Biochemist: A tyrosine on a loop, flanked by threonines, marks the binding site on our target, homoserine O-acetyltransferase from Liquorilactobacillus.

The target sequence is: MKQKLLILNLMPNKLETEKQLNYVFKNNNENLEKTYIYLGTHHFKSIQPQSVKERYRSFKEIKFDYYDGLIVTGAPIEHIPFTEVDYWVEFKQLIEWTKKHCKKALLLCWAAQAGMYCIAKVPKRVCKEKLFGIYELTTYTTQHVLLQGMDDNICMPFSRYSTNEAKDLKPEKFNIIANSSIAGPTIIETKDRQFTFITGHPEYETQTLDQEYQRDLSKKRKIKQPVNYYTGCGNKVINTWSGYSQQLFQNWLGTL

The starting binder is this nanobody: QVQLVESGGALVQPGGSLRLSCAASGRTISDLVMRWYRQAPGKEREWVAYIFFRDGLTLYEDSVKGRFTISRDDARNTVYLQMNSLKPEDTAVYYCAAQEVTDSEEILYWGQGTQVTVSS

Structural biologist: Every structure and binding outcome we discuss is computed, not measured. Numbering runs sequentially along each chain, without an antibody scheme. Each round is compared with the reference, the best design so far, beginning with that nanobody.

Biochemist: In the binder's CDR2 loop, Phe52 rests against that tyrosine, target Tyr140. Binder Asp55 touches target Thr138 and hydrogen-bonds to Tyr140 and Asn179. How does F52M/D55Y look for binding?

Structural biologist: Poor; predicted binding deteriorates sharply, and no reliable bound arrangement emerges. Losing the ring at 52 or crowding the polar contacts at 55 could each be responsible.

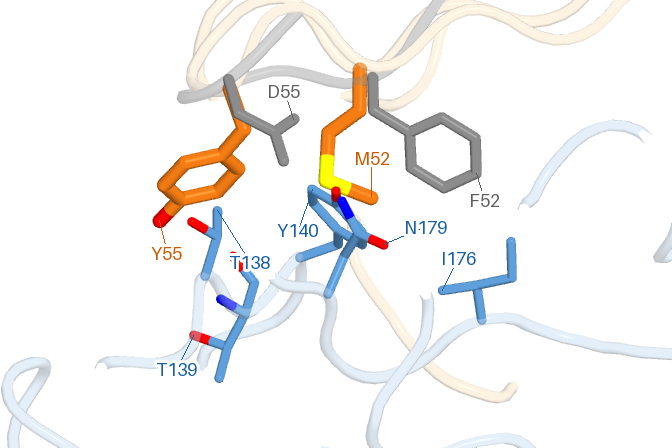
F52M/D55Y overlaid on the reference pose, with old side chains gray, new ones orange, and target residues, including Thr138, Tyr140 and Asn179, blue. Here and below, any dashes link polar atoms that lie close in one sampled model; some don't hold up in repeat predictions, and the text doesn't count them.

Biochemist: Does D55H alone, replacing that same hydrogen-bonding aspartate, leave affinity intact?

Structural biologist: No, predicted affinity drops steeply, and the binder's placement becomes uncertain. Histidine is larger and mostly neutral, so it probably cannot stand in for a compact carboxylate beside target Tyr140.

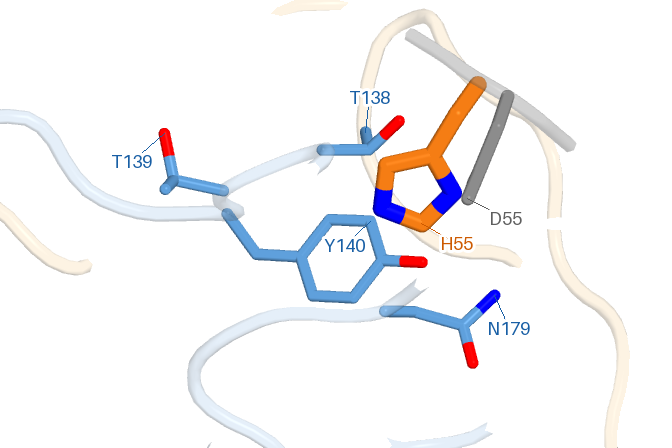
D55H overlaid on the reference pose, near target Thr138, Tyr140 and Asn179.

Biochemist: Also in CDR2, Phe53 and Leu57 lie against target Tyr140, and the leucine reaches target Ala166. How would binding shift with F53W/L57M?

Structural biologist: It would likely weaken greatly. No dependable complex is predicted. A bigger ring and a more flexible chain may fit the tyrosine badly, but this round cannot separate their effects.

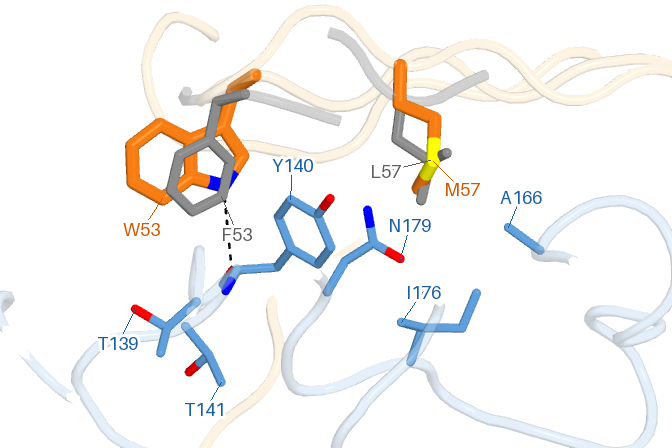
F53W/L57M with target Tyr140, Thr141 and Ala166.

Biochemist: Binder Tyr50 and Leu59, at either end of CDR2, contact target Pro171 and Ala166 respectively. If we make Y50W/L59Q, do we lose affinity?

Structural biologist: Yes, computed affinity falls a long way, leaving no trustworthy contacts to inspect. Proline and alanine offer small nonpolar surfaces, which might suit neither tryptophan's bulk nor glutamine's polarity.

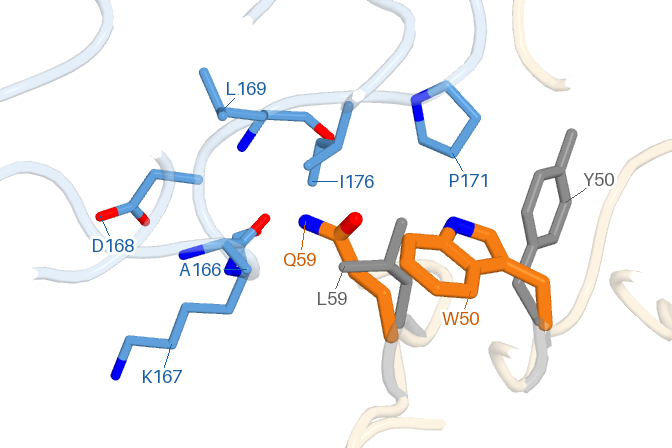
Y50W/L59Q overlaid on the reference pose, near target Ala166, Lys167 and Pro171.

Biochemist: Tell me whether F52P, replacing a ring that meets target Tyr140, raises, lowers or preserves binding.

Structural biologist: It lowers predicted binding severely, and the binder finds no convincing position. Proline removes the aromatic surface and restricts the backbone, so both packing and CDR2 shape may suffer.

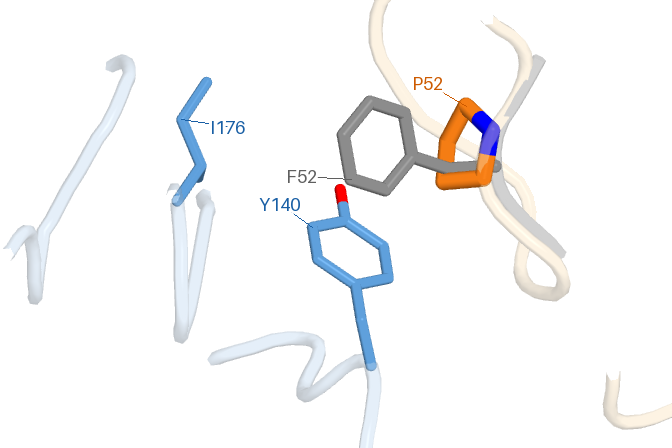
F52P overlaid on the reference pose, beside target Tyr140 and Ile176.

Biochemist: Arg54 in CDR2 touches target Thr138, hydrogen-bonds to the backbone and side chain of Thr139, and forms a salt bridge with Asp152. How does R54L/D55L look, which also replaces the aspartate bonded to target Tyr140?

Structural biologist: Poor; modelled binding is far weaker, with no clear docking. Leucine side chains cannot form hydrogen bonds or salt bridges, so the pair presumably dismantles this polar network.

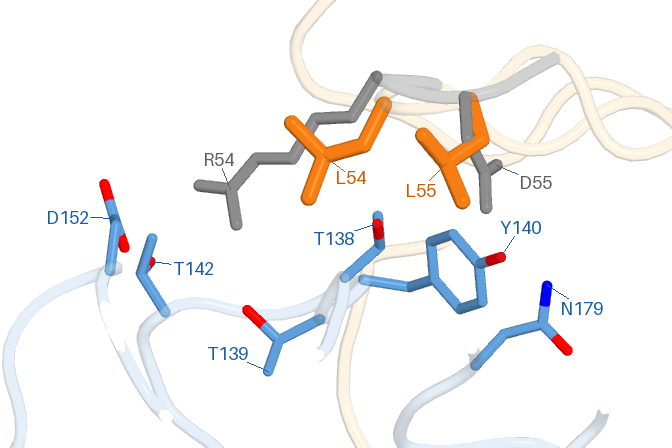
R54L/D55L overlaid on the reference pose, near target Thr138, Thr139, Tyr140 and Asp152.

Biochemist: In the binder's CDR3, Thr102 hydrogen-bonds through its backbone to target Arg193. Does T102A leave affinity intact?

Structural biologist: No, expected affinity drops heavily, and the complex is poorly defined. That contact doesn't explain it, since alanine has the same backbone. Perhaps the branched threonine helps shape the loop.

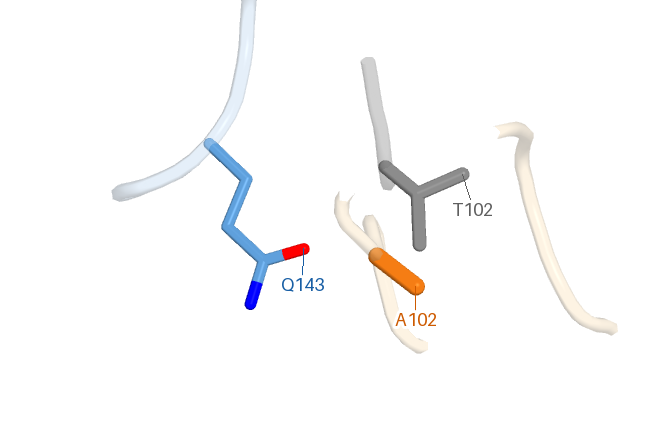
T102A overlaid on the reference pose, beside target Gln143.

Biochemist: Back to binder Phe53, against target Tyr140. How would binding shift with F53W alone?

Structural biologist: It would likely weaken. Placement is again unreliable, and the larger ring may be hard to accommodate. The loss is smaller than with F53W/L57M, suggesting that the methionine adds harm in that pair.

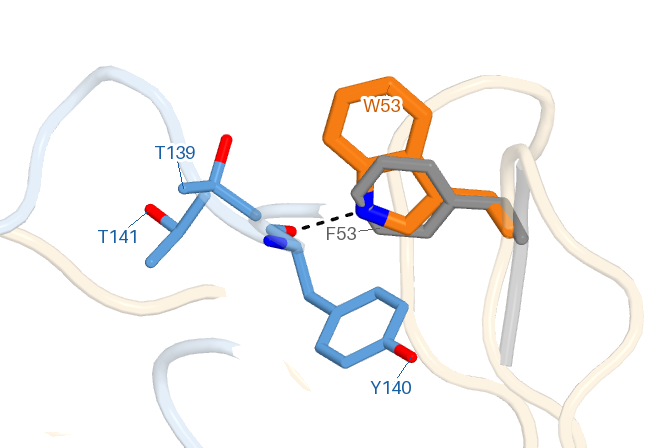
F53W with target Thr139, Tyr140 and Thr141.

Biochemist: Ser104 in CDR3 only grazes target Arg193. If we make S104Q, do we lose affinity?

Structural biologist: No, we are predicted to gain it, and this becomes the reference. Glutamine still just brushes Arg193. Elsewhere, binder Asp103 loses its hydrogen bond to the backbone of target Val145, and binder Lys65 approaches the similarly charged target Lys167. None of that explains the gain.

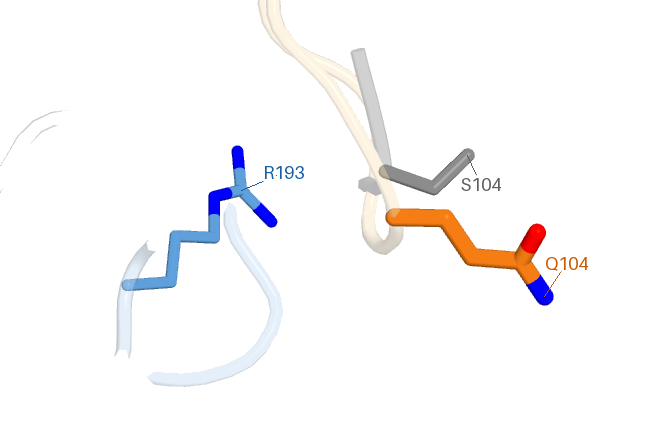
S104Q beside target Arg193.

Biochemist: Next door, binder Glu105 also has only glancing contact with target Arg193. Does E105Q raise, lower or preserve binding?

Structural biologist: It roughly preserves predicted binding, so the reference keeps Glu105. The glutamine has no consistent partner, while binder Val101 regains a backbone hydrogen bond to target Thr141 seen in the starting design. The charge at 105 seems to matter little.

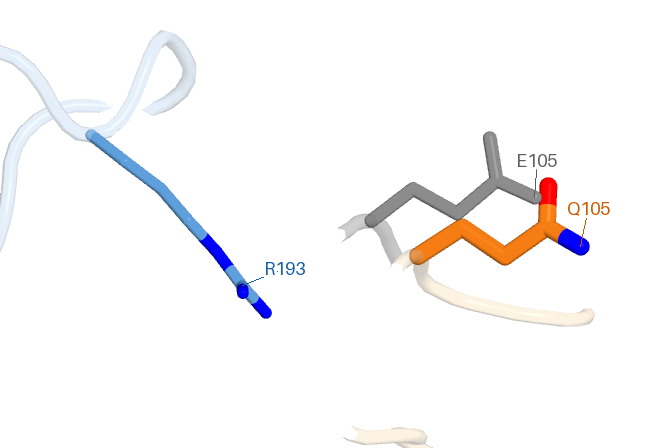
E105Q beside target Arg193.

Biochemist: How does D55R look, reversing the binder's charge beside target Thr138 and Tyr140?

Structural biologist: Poor; computed binding deteriorates badly, without a credible bound structure. Every variant with tyrosine, histidine, leucine or arginine here fares much worse, and histidine and arginine do so alone. A short, acidic hydrogen-bond acceptor seems to fit best.

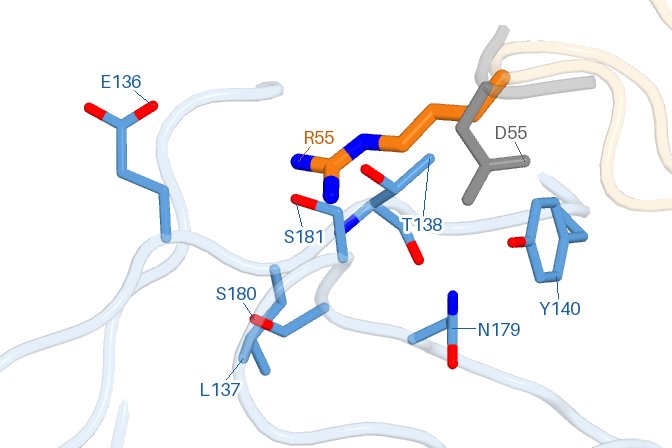
D55R overlaid on the reference pose, near target Glu136, Thr138, Tyr140 and Asn179.

Biochemist: The reference now has Gln104 skimming target Arg193. Does Q104D leave affinity intact?

Structural biologist: No, predicted affinity drops, so Gln104 stays. You might expect a salt bridge, but the aspartate hardly reaches the arginine. Binder Lys65 also moves away from target Lys167, which should if anything help, so the contacts leave this loss unexplained.

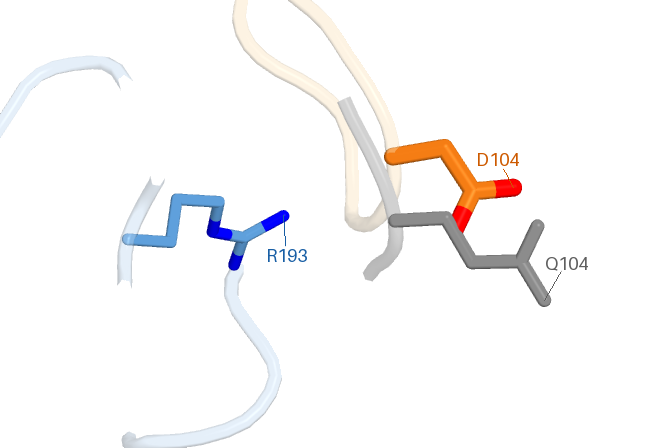
Q104D beside target Arg193.

Biochemist: Val33 in CDR1 scarcely meets target Tyr140. Asp103 in CDR3 rests on target Val145, and its backbone hydrogen-bonds to target Arg193. How would binding shift with V33N/D103P?

Structural biologist: It would probably strengthen greatly, and both replacements join the reference. Asn33 hydrogen-bonds to the backbone of Tyr140, while Pro103 keeps the bond to Arg193. Binder Phe53 gains contact with target Thr141, though binder Asp55 loses its bond to target Asn179. The new hydrogen bond may anchor CDR1 and proline may stiffen CDR3, but neither can take the credit separately.

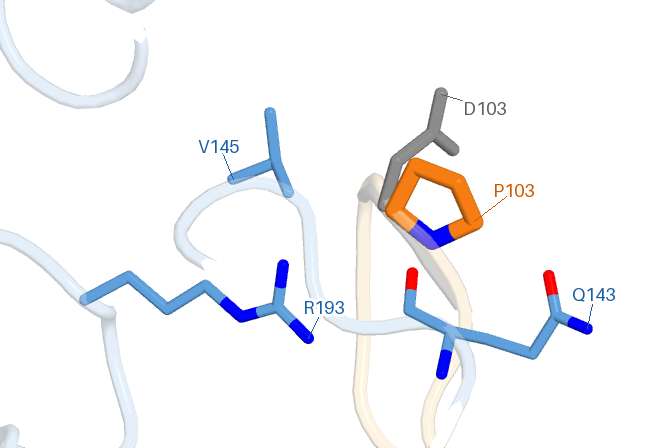
D103P with target Gln143, Val145 and Arg193.

Biochemist: Glu106 in CDR3 hydrogen-bonds to target Asn175 and forms a salt bridge with target Lys191. If we make E106L, do we lose affinity?

Structural biologist: Yes, modelled affinity falls sharply. Leucine lies against Asn175 but makes neither polar interaction. Binder Asp62 gains a salt bridge with target Lys170, and binder Arg35 no longer sits near the positive Lys191, yet these apparently cannot compensate.

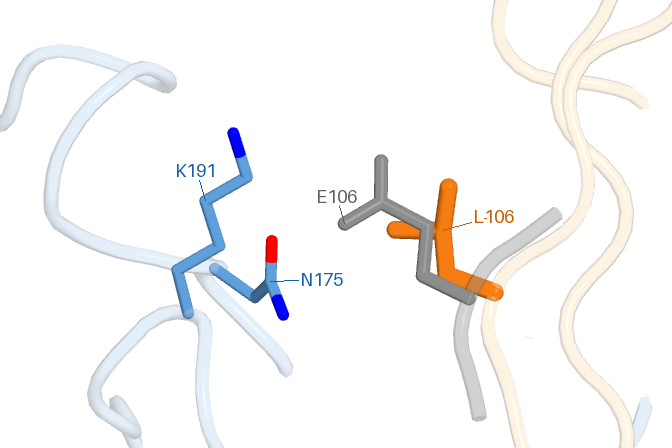
E106L with target Asn175 and Lys191.

Biochemist: Binder Arg54 engages target Thr138, Thr139 and Asp152. Tell me whether R54Q raises, lowers or preserves binding.

Structural biologist: It lowers it in the predictions. Glutamine still touches Thr138, but the hydrogen bonding to Thr139 and the salt bridge to Asp152 disappear. Arginine's reach and charge probably both contribute.

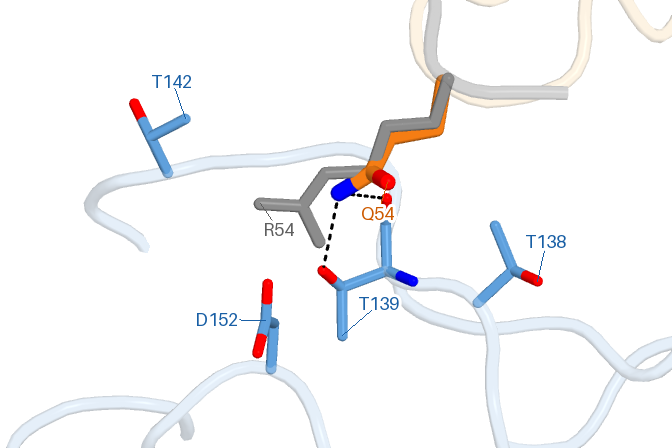
R54Q with target Thr138, Thr139 and Asp152.

Biochemist: Val101 in CDR3 sits against target Thr141 and His144. How does V101L look for binding?

Structural biologist: Promising: predicted binding improves, and Leu101 enters the reference. It keeps both contacts and adds a backbone hydrogen bond to Thr141. That bond comes and goes with valine, so the longer side chain may seat the loop more favorably.

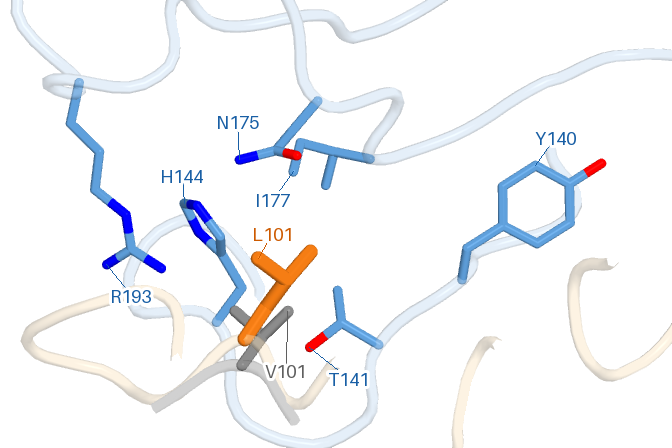
V101L with target Tyr140, Thr141 and His144.

Biochemist: Binder Asn33 hydrogen-bonds to the backbone of target Tyr140. Does N33I leave affinity intact?

Structural biologist: No, computed affinity drops steeply. Isoleucine, like the original valine, only grazes Tyr140. Binder Leu57 regains contact with target Ala166, but binder Phe53 loses target Thr141, and binder Glu106 loses its bond to target Asn175. With Pro103 still in the binder, this suggests that the asparagine's hydrogen bond matters in its own right.

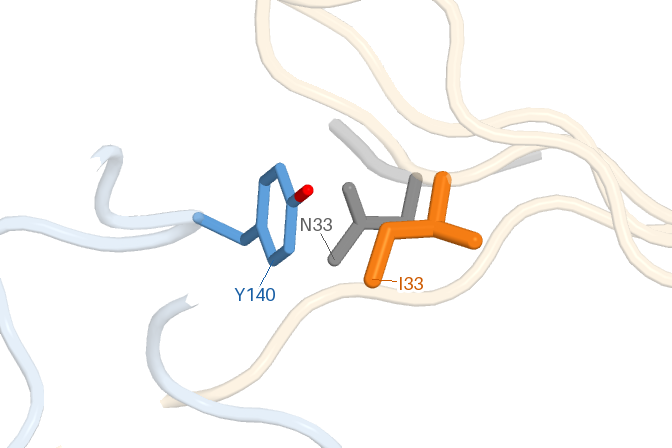
N33I beside target Tyr140.

Biochemist: Which design ranks highest overall?

Structural biologist: The one carrying V33N/V101L/D103P/S104Q. It is predicted to bind far better than the start, with a confidently modelled interface.

Its sequence is: QVQLVESGGALVQPGGSLRLSCAASGRTISDLNMRWYRQAPGKEREWVAYIFFRDGLTLYEDSVKGRFTISRDDARNTVYLQMNSLKPEDTAVYYCAAQELTPQEEILYWGQGTQVTVSS

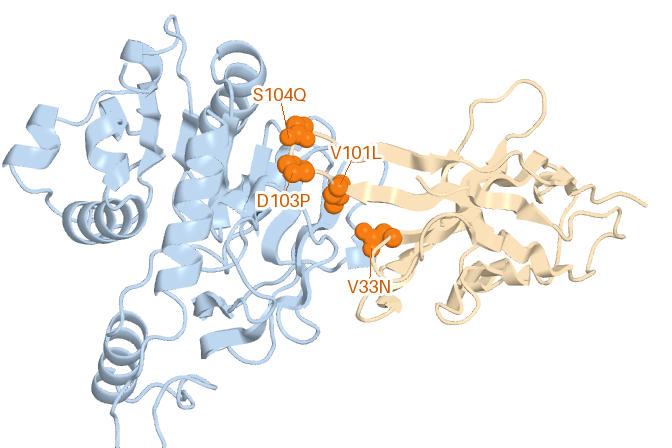
The whole final complex, with the target pale blue, the binder pale orange, and side chains that differ from the start as orange spheres.

Biochemist: So what does this target want from a binder?

Structural biologist: The predictions favor a close fit around target Tyr140. The binder supplies nonpolar packing from Phe52, Phe53 and Leu57, a short carboxylate from Asp55, and an amide from Asn33 that reaches the tyrosine's backbone. Around that core they favor complementary charges: binder Arg54 for target Asp152, and binder Glu106 for target Lys191.

In CDR3, they favor leucine at 101 against target Thr141 and His144, threonine at 102 and glutamine at 104, though contacts explain neither of the latter preferences. Binder Pro103 belongs to the best design but is never tested alone, and position 105 tolerates glutamine. Binder Trp47, Tyr50 and Leu59 cover the patch around target Pro171 and Ala166, with their individual contributions unresolved.

The predictions argue against tryptophan at 53, proline at 52, larger residues at 55, branched nonpolar residues at 33, and the Y50W/L59Q pair. They also disfavor giving up the charges at 54 and 106, even when the replacement still touches the target.